The target was an L,D-TPase catalytic domain-containing protein from Alphaproteobacteria.

Target sequence: MDVVVSRSGIGKIGNFRFKCCLGRRGVAYEKSEGDHKTPIGTFPLRYIMYRKDRIKKPKTNLSVYTIKKNHGCCDNPNGTNYNKIYIKKGTIDKESLWRKDFLYNIIIVIGYNDQPIQKGKGSAIFIHLSTKKYNPTKGCIGLHLKDMKKLLSYNLRNIKII

Starting nanobody, numbered sequentially rather than by an antibody scheme: QVQLQESGGGLVQPGGSLRLSCIASGRTDDIDAMGWFRQVPGKERTFVSGIELIYDETYYVNSVKGRFTISRDRAKNTVYLQMNSLKPEDTAVYYCAADYDGSNNLYWGQGTQVTVSS

The predicted pose of the binder on its target:
């Protein structure tokens, strides 16, 4: 089944509707890196990653991986790992998936700009947990944990952002 | 800013119980979740339990599941950790933490010592 997310911050799959937050500057048909917009289109949901030290393994049809301290996702258009989840080397990196807060306790990787990767067209677009007040994102889609658990109970294939 | 103050630590025998409290003050409306971490000397802080403050869904590391219960009192901005069936390996400094406003930081209390020994 496909999940549909509207620019107004409403997600839907089957009879399930949920509130979500999107990029601070709305949506874009042609996104660029750093524009704080969520991409319009239909994209595959690739797999999930989660904090094994904080939550139980999510039950889902998607492949499930653990977030490690050294996982990153490069958002530098000139980097060799641009828009890839990779093993970091070195110290503090704003690209880290190992967040101190709880927002990345569970993420769904959206297949945006990944086959093929075009430099500068945007990176690191996930579905992740939102703040209590649904604070806008830099382009990701955020929802509350209760809604994330229910979303993952469906047979997920694609996300359509409109 | 958010400030956190823990209390309730102490010395107990194996099998005993303690109840930790953490009072939040300051800009508490933007706290998304609260929880407990623990630290043994020479090691990093590790997650113990958490509660998200929208639907009160709770999280536990496997080693404490069934023995520890996290709860909160909304009116007092207080989170509790009821620790039952305590084991020597639960000995640590326990820190209250708050996940505040999506900042990629946790706010920490000063810690309370829990010691489980004969």
């Amino acid at each position: 089944m496909d999940v549909v997310v509207s620019r107004s911050g409403i997600g839907k799959i089957g009879n399930f509707r949920f509130k979500c937050c999107l990029g601070r500057r709305g949506v874009a048909y042609e996104k660029s890196e750093g524009d704080h917009k969520t991409p319009i289109g239909t994209f595959p949901l690739r797999y999930i990653m989660y904090r094994k030290d904080r939550i139980k393994k999510p039950k889902t049809n998607l492949s499930v991986y653990t977030i490690k301290k050294n996982h990153g996702c490069c958002d530098n258009p000139n980097g060799t790992n641009y828009n890839k989840i990779y093993i970091k080397k070195g110290t503090i990196d704003k690209e880290s998936l190992w967040r101190k807060d709880f927002l990345y306790n569970i993420i769904i990787v959206i297949g945006y700009n990944d086959q093929p990767i075009q430099k500068g067209k945007g990176s690191a677009i996930f579905i992740h947990l939102s703040t209590k007040k649904y604070n806008p994102t830099k382009g990701c889609i955020g929802l509350h944990l209760k809604d994330m658990k229910k979303l993952l109970s469906y047979n997920l294939r694609n996300i359509k952002i409109i | 800013q958010v400030q956190l103050q823990e209390s309730g630590g102490g010395l107990v025998q194996p099998g005993g119980s303690l109840r930790l409290s953490c009072i939040a003050s300051g800009r508490t409306d933007d706290i998304d979740a609260m929880g407990w971490f623990r630290q043994v000397p020479g090691k990093e802080r590790t997650f113990v339990s958490g509660i998200e403050l929208i639907y009160d869904e709770t999280y536990y590391v496997n080693s404490v599941k069934g023995r520890f219960t996290i709860s909160r009192d909304r009116a007092k901005n207080t989170v509790y950790l009821q620790m039952n069936s305590l084991k020597p390996e639960d000995t640590a400094v326990y820190y209250c933490a708050a996940d505040y406003d999506g900042s990629n930081n946790l706010y920490w209390g000063q810690g309370t010592q829990v010691t489980v020994s004969s």

All structures and binding effects described here, however reasonable, were computed and not measured.

The first design swapped the binder's isoleucine 54 to phenylalanine, tyrosine 59 to arginine, asparagine 105 to aspartate and leucine 106 to phenylalanine. Ile54 had rested against target Lys132 and His144, Tyr59 against target Ile55 and Leu145, and Leu106 against target Lys100, which binder Asn105 only grazed. The combination was predicted to impair binding severely. No reliable pose emerged, but putting a charge against two aliphatic side chains may have contributed.

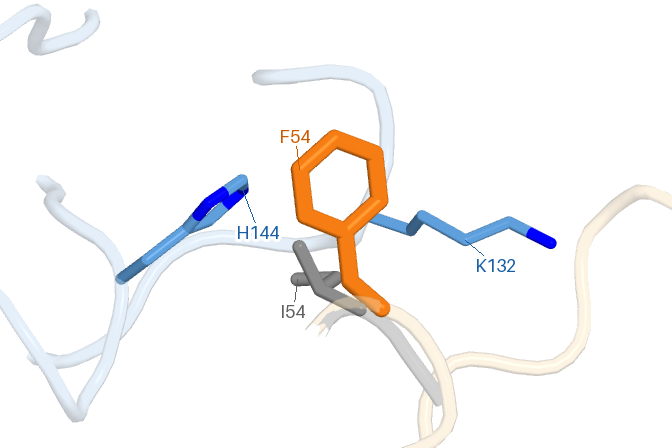
Isoleucine 54 (gray) to phenylalanine (orange), overlaid on the earlier pose, with target Lys132 and His144 in blue. Dashes in these pictures mark polar contacts in a single prediction; the discussion ignores those that don't recur across predictions.

The second design combined tyrosine 55 to tryptophan, glutamate 57 to tyrosine, asparagine 104 to glutamine and leucine 106 to aspartate. In CDR2, Tyr55 and Glu57 had contacted target Lys146, with Glu57 also forming a salt bridge to target Lys149. In CDR3, Asn104 had engaged target Arg99 through Asp101, and Leu106 target Lys100. This design greatly underperformed in silico. It could not be placed with confidence, and the loss of the acid facing Lys149 was one of several possible causes.

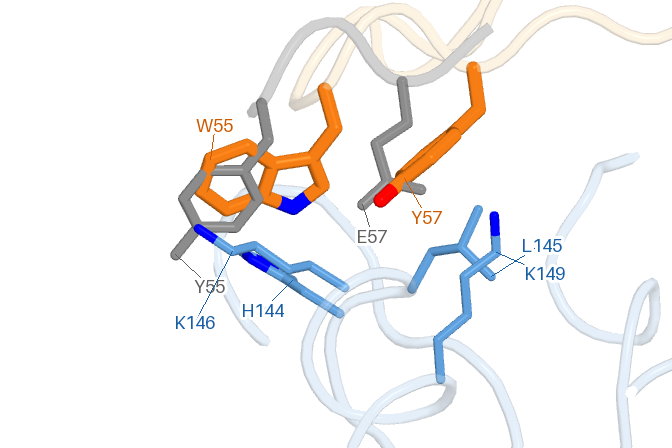
Glutamate 57 to tyrosine and tyrosine 55 to tryptophan, with target His144, Leu145, Lys146 and Lys149.

Next came isoleucine 31 to leucine, aspartate 32 to tyrosine, tyrosine 55 to isoleucine and tyrosine 59 to aspartate. In CDR1, Asp32 had lain against target Thr131 and hydrogen-bonded to the backbone of target Lys132, a residue Ile31 only brushed. The tyrosines had covered target Lys146, Ile55 and Leu145. The modelled interface deteriorated sharply, leaving no dependable pose. A bulky phenol probably could not reproduce the short aspartate's backbone bond, although that swap was not isolated.

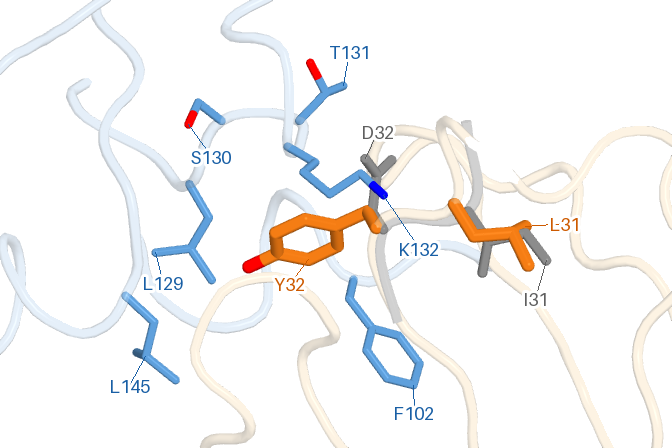
Aspartate 32 to tyrosine and isoleucine 31 to leucine, overlaid on the earlier pose near target Phe102, Thr131 and Lys132.

The fourth design paired isoleucine 54 to alanine with asparagine 105 to valine. Ile54 had sat against target Lys132 and His144, while binder Asn105 had scarcely reached target Lys100 and Asp101. The pair was expected to enhance affinity greatly and replaced the starting sequence as the baseline. Ala54 kept the His144 contact, and Val105 had no steady partner. Elsewhere, binder Ile31 gained a backbone hydrogen bond to target Lys132, binder Phe37 met target Phe102, and binder Glu52 met target Leu145. The smaller alanine may have let the nanobody settle closer, though valine could have helped by shaping CDR3.

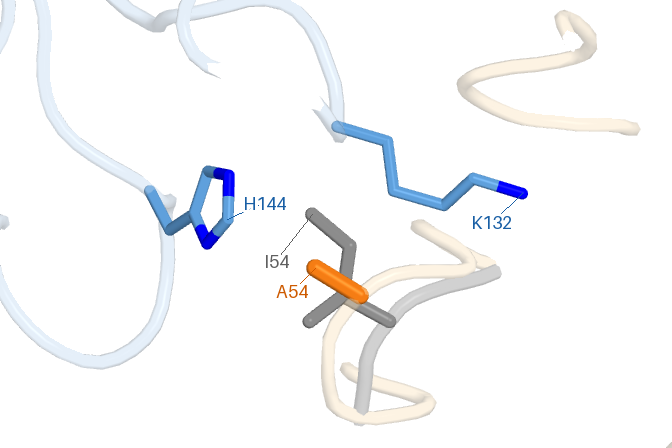
Isoleucine 54 to alanine, with target Lys132 and His144.

On this baseline, tyrosine 55 to leucine was tried with leucine 106 to phenylalanine. Tyr55 had leaned on target His144 and Lys146, and Leu106 on target Lys100. The swaps were predicted to be very harmful. With no trustworthy pose the cause stayed open, but hydrophobic character alone appeared insufficient at one or both sites.

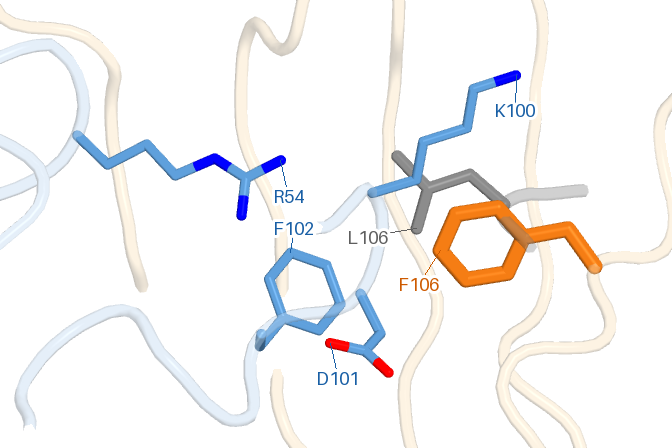
Leucine 106 to phenylalanine, with target Arg54, Lys100, Asp101 and Phe102.

The sixth design changed serine 103 to phenylalanine and asparagine 104 to proline. Ser103 had only skimmed target Asp101. Asn104 had packed against target Arg99, hydrogen-bonded to the backbone of target Lys100 and used its own backbone to bond to target Asp101. The changes were expected to reduce affinity greatly, and no clear binding mode remained. Proline lacks an amide hydrogen and restricts the backbone, so it may have disrupted this loop, as might the added ring beside it.

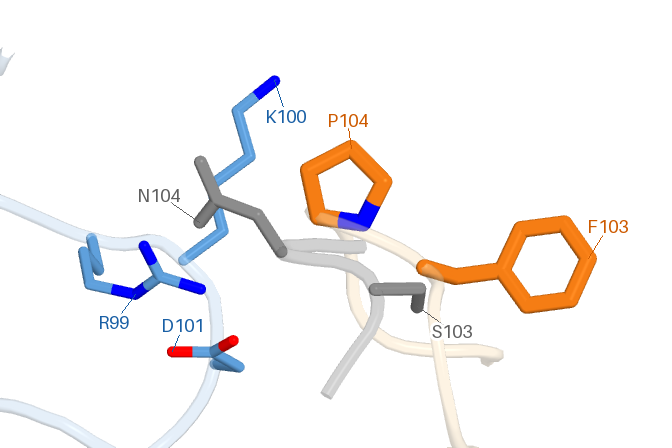
Asparagine 104 to proline and serine 103 to phenylalanine, overlaid on the earlier pose near target Arg99, Lys100 and Asp101.

Four swaps followed: aspartate 29 to asparagine, aspartate 32 to glutamate, glutamate 57 to lysine and serine 103 to threonine. Asp29 and Glu57 had formed salt bridges with target Lys133 and Lys149, respectively. Asp32 had held the backbone of target Lys132, and Ser103 was peripheral. In silico, the design underperformed by a wide margin. Its pose was unresolved, but removing two acids and adding a lysine plausibly spoiled the charge match with this lysine-rich surface.

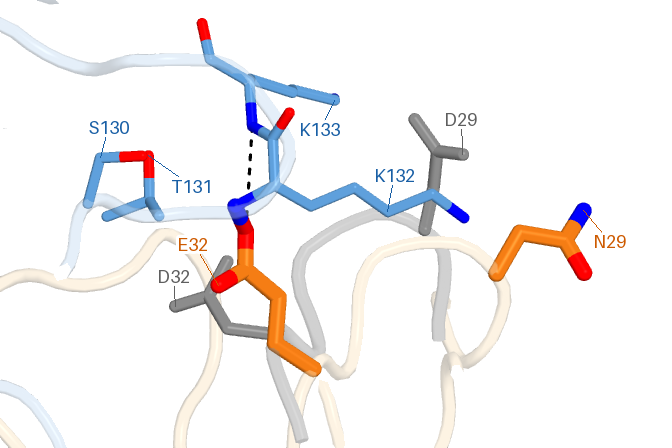
Aspartate 32 to glutamate and aspartate 29 to asparagine, with target Ser130 through Lys133.

The eighth design carried leucine 53 to arginine and asparagine 104 to lysine. Leu53 had made slight contact with target Lys132, and Asn104 had bonded to the target loop just beyond Arg99. The modelled interface deteriorated markedly. Arg53 now lay near target Lys132 and Lys104 against target Arg99, while the hydrogen bonds of binder residues 104 and 31 disappeared. Repulsion between like charges at either site was the likely explanation.

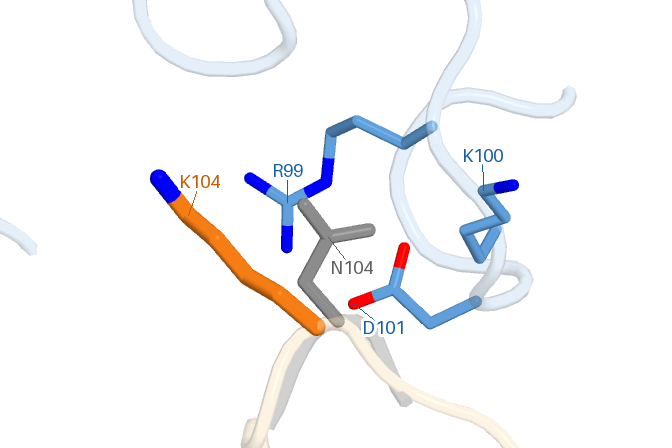
Asparagine 104 to lysine, with target Arg99, Lys100 and Asp101.

Aspartate 32 to glutamate was then combined with glycine 102 to isoleucine. Asp32 had engaged target Thr131 and Lys132, while Gly102 lay just within reach of target Arg99, Asp101, Leu103 and Thr131. This was predicted to impair binding heavily, and the complex was poorly defined. The longer acid may have overshot its backbone partner, or isoleucine may have lacked room where glycine fitted.

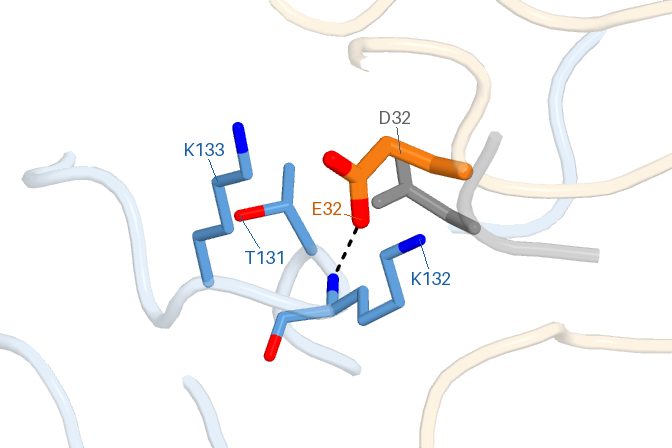
Aspartate 32 to glutamate, with target Thr131, Lys132 and Lys133.

The tenth design swapped aspartate 29 to alanine and alanine 54 to phenylalanine. Asp29 had interacted with target Lys132 and Lys133, and Ala54 with target His144. Together the swaps were expected to reduce affinity steeply. No convincing pose was found. Crowding at position 54 would fit the earlier results, although the lost charge at position 29 could also have mattered.

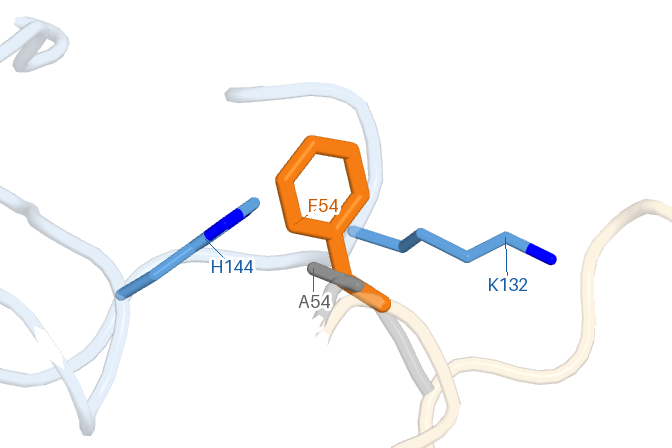
Alanine 54 to phenylalanine, with target Lys132 and His144.

Methionine 34 to valine was next paired with tyrosine 55 to histidine. Met34 had hardly contacted target Phe102, whereas Tyr55 had rested on target His144 and Lys146. The design was predicted to improve binding and became the baseline. His55 kept both contacts and added a hydrogen bond to His144, while Val34 stayed marginal. Binder Ala54 also reached target Lys132, and binder Tyr59 hydrogen-bonded to target Asn105. A compact ring able to both pack and bond offered a plausible reason, but an indirect effect of valine could not be excluded.

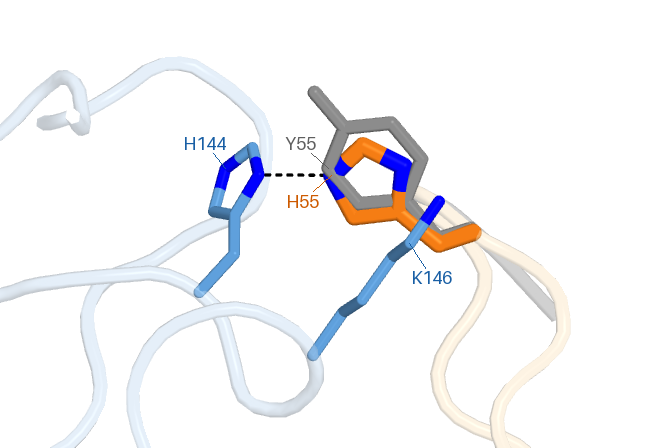
Tyrosine 55 to histidine, with target His144 and Lys146.

The twelfth design changed alanine 54 to valine and glutamate 57 to isoleucine. Ala54 had touched target Lys132 and His144, and Glu57 had lain along target Leu145 and Lys146 while pairing with Lys149. The pair was predicted to be harmful. Both new residues kept their packing partners, but the salt bridge vanished, binder His55 lost target His144, and binder Phe47 lost target Phe102. Packing apparently could not replace the charge pair, or valine's extra bulk shifted the loop.

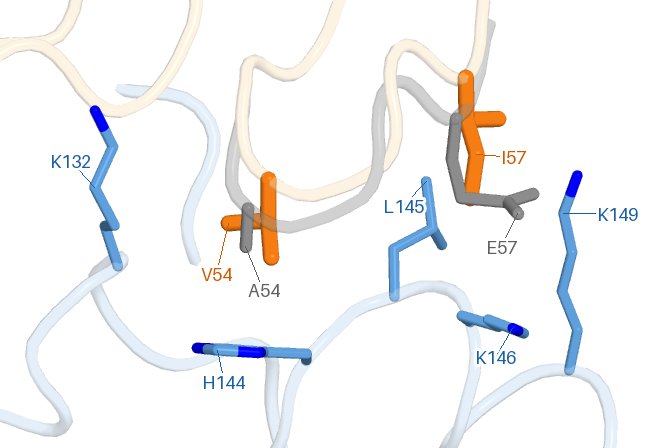
Glutamate 57 to isoleucine and alanine 54 to valine, with target Lys132, His144, Leu145, Lys146 and Lys149.

Another design brought together alanine 33 to asparagine, glutamate 52 to aspartate, serine 103 to arginine and asparagine 104 to glutamine. Ala33 had contacted target Phe102, Glu52 target Leu145 and Ser103, faintly, target Asp101. Asn104 had packed against target Arg99 and bonded to target Lys100 and Asp101. This design outperformed the baseline in silico, and all four swaps were carried forward. The first three positions kept their contacts, and Gln104 retained Arg99 but lost the hydrogen bonds. Binder Asp101 gained a backbone hydrogen bond to target Asn135. These mixed changes did not clearly explain the gain.

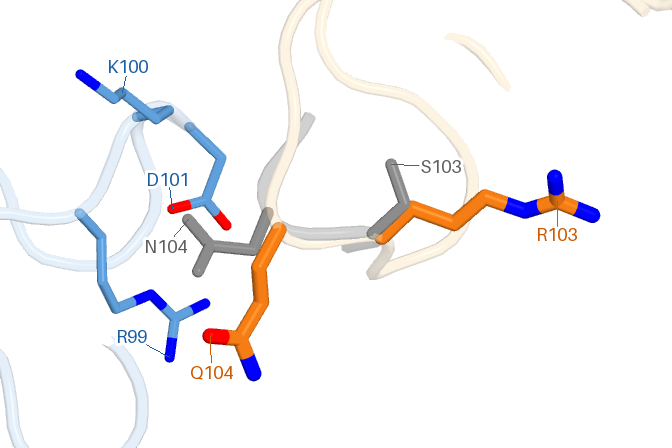
Asparagine 104 to glutamine and serine 103 to arginine, with target Arg99, Lys100 and Asp101.

The fourteenth design swapped isoleucine 31 to tryptophan, asparagine 33 to isoleucine, alanine 54 to threonine and histidine 55 to glutamine. Ile31 had bonded through its backbone to target Lys132, Asn33 had met target Phe102, and Ala54 and His55 had shared target His144. The modelled interface deteriorated drastically, with no settled pose. Added bulk in CDR1 or at position 54, or loss of the histidine ring, could each have been responsible.

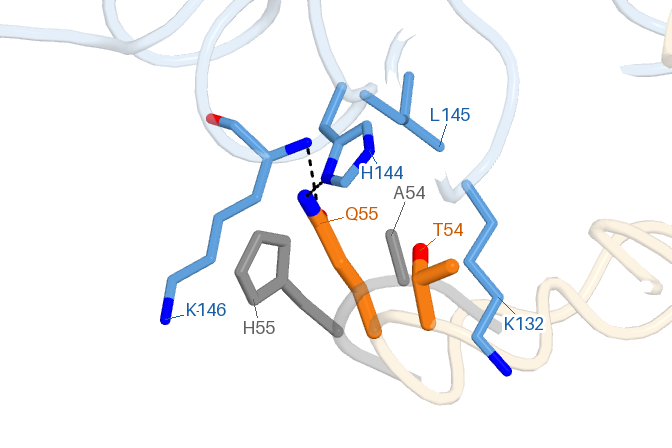
Histidine 55 to glutamine and alanine 54 to threonine, with target Lys132, His144, Leu145 and Lys146.

Aspartate 32 to phenylalanine was tried alongside glutamine 104 to glutamate. Asp32 had gripped the backbone of target Lys132, and Gln104 had lain against target Arg99. The combination was predicted to be highly harmful, and its placement was uncertain. Glutamate might have complemented the arginine, so suspicion fell more on phenylalanine, whose side chain could not supply aspartate's hydrogen bond.

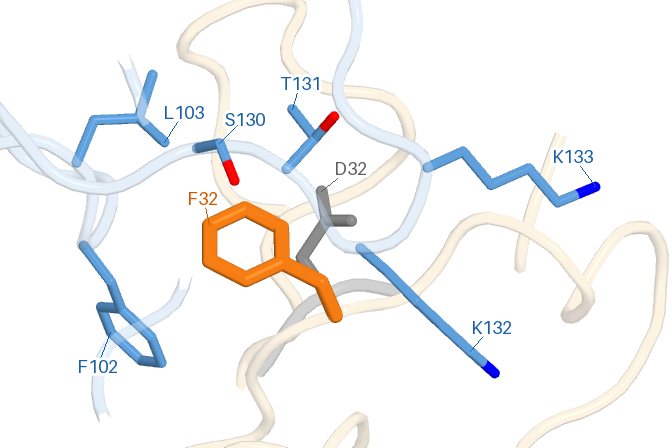
Aspartate 32 to phenylalanine, with target Phe102, Leu103 and Ser130 through Lys133.

The sixteenth design combined aspartate 32 to tryptophan, asparagine 33 to proline, aspartate 101 to serine and glycine 102 to serine. Asp32 had contacted target Thr131 and Lys132, and Asn33 target Phe102. Binder Asp101 had hydrogen-bonded to target Asn135, which Gly102 only brushed. These swaps were expected to reduce affinity greatly. No credible pose remained to show why, though a large indole beside a rigid proline could have distorted CDR1.

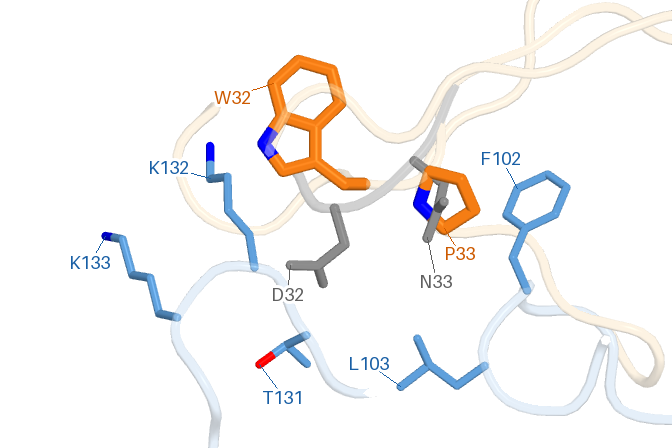
Aspartate 32 to tryptophan and asparagine 33 to proline, overlaid on the earlier pose near target Phe102, Thr131 and Lys132.

The thirteenth design was the best overall. It differed from the start by Asn33, Val34, Asp52, Ala54, His55, Arg103, Gln104 and Val105, which together were predicted to improve binding greatly and gave a confidently modelled interface.

Final sequence: QVQLQESGGGLVQPGGSLRLSCIASGRTDDIDNVGWFRQVPGKERTFVSGIDLAHDETYYVNSVKGRFTISRDRAKNTVYLQMNSLKPEDTAVYYCAADYDGRQVLYWGQGTQVTVSS

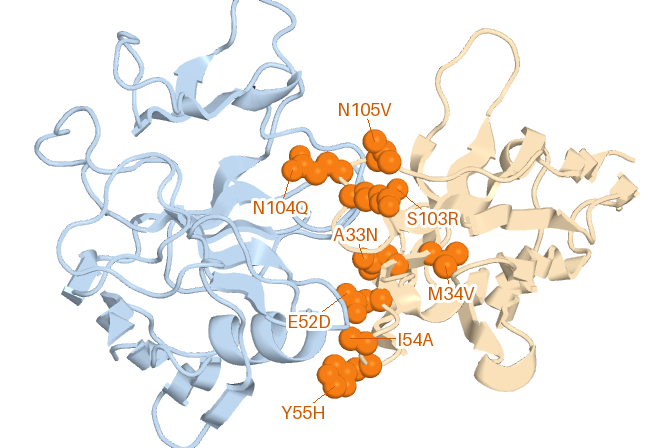
The final complex, with the target pale blue, the binder pale orange and side chains that differ from the start as orange spheres.

For this target, the predictions favored acidic binder residues facing its lysines: Asp30 at Lys133, Glu44 at Lys69 and Glu57 at Lys149. They also favored the short Asp32 against the backbone of target Lys132, since every design replacing it, even with glutamate, fared much worse. Around target His144, they preferred a small Ala54 and a compact, hydrogen-bonding His55. Hydrophobic packing came from binder Phe37, Phe47 and Leu106 around target Phe102, and from Tyr59 on target Ile55 and Leu145. In CDR3, the favored designs kept Asp101 bonded to target Asn135, glycine at position 102 and a neutral amide at position 104 beside target Arg99.

The predictions disfavored designs that enlarged binder Ala54, removed the acid at position 57, put a charge at position 59, replaced Leu106, introduced proline at contact positions, or set positive charges against target Lys132 and Arg99. Because no swap was tested alone, each of these preferences remained an inference from combined changes.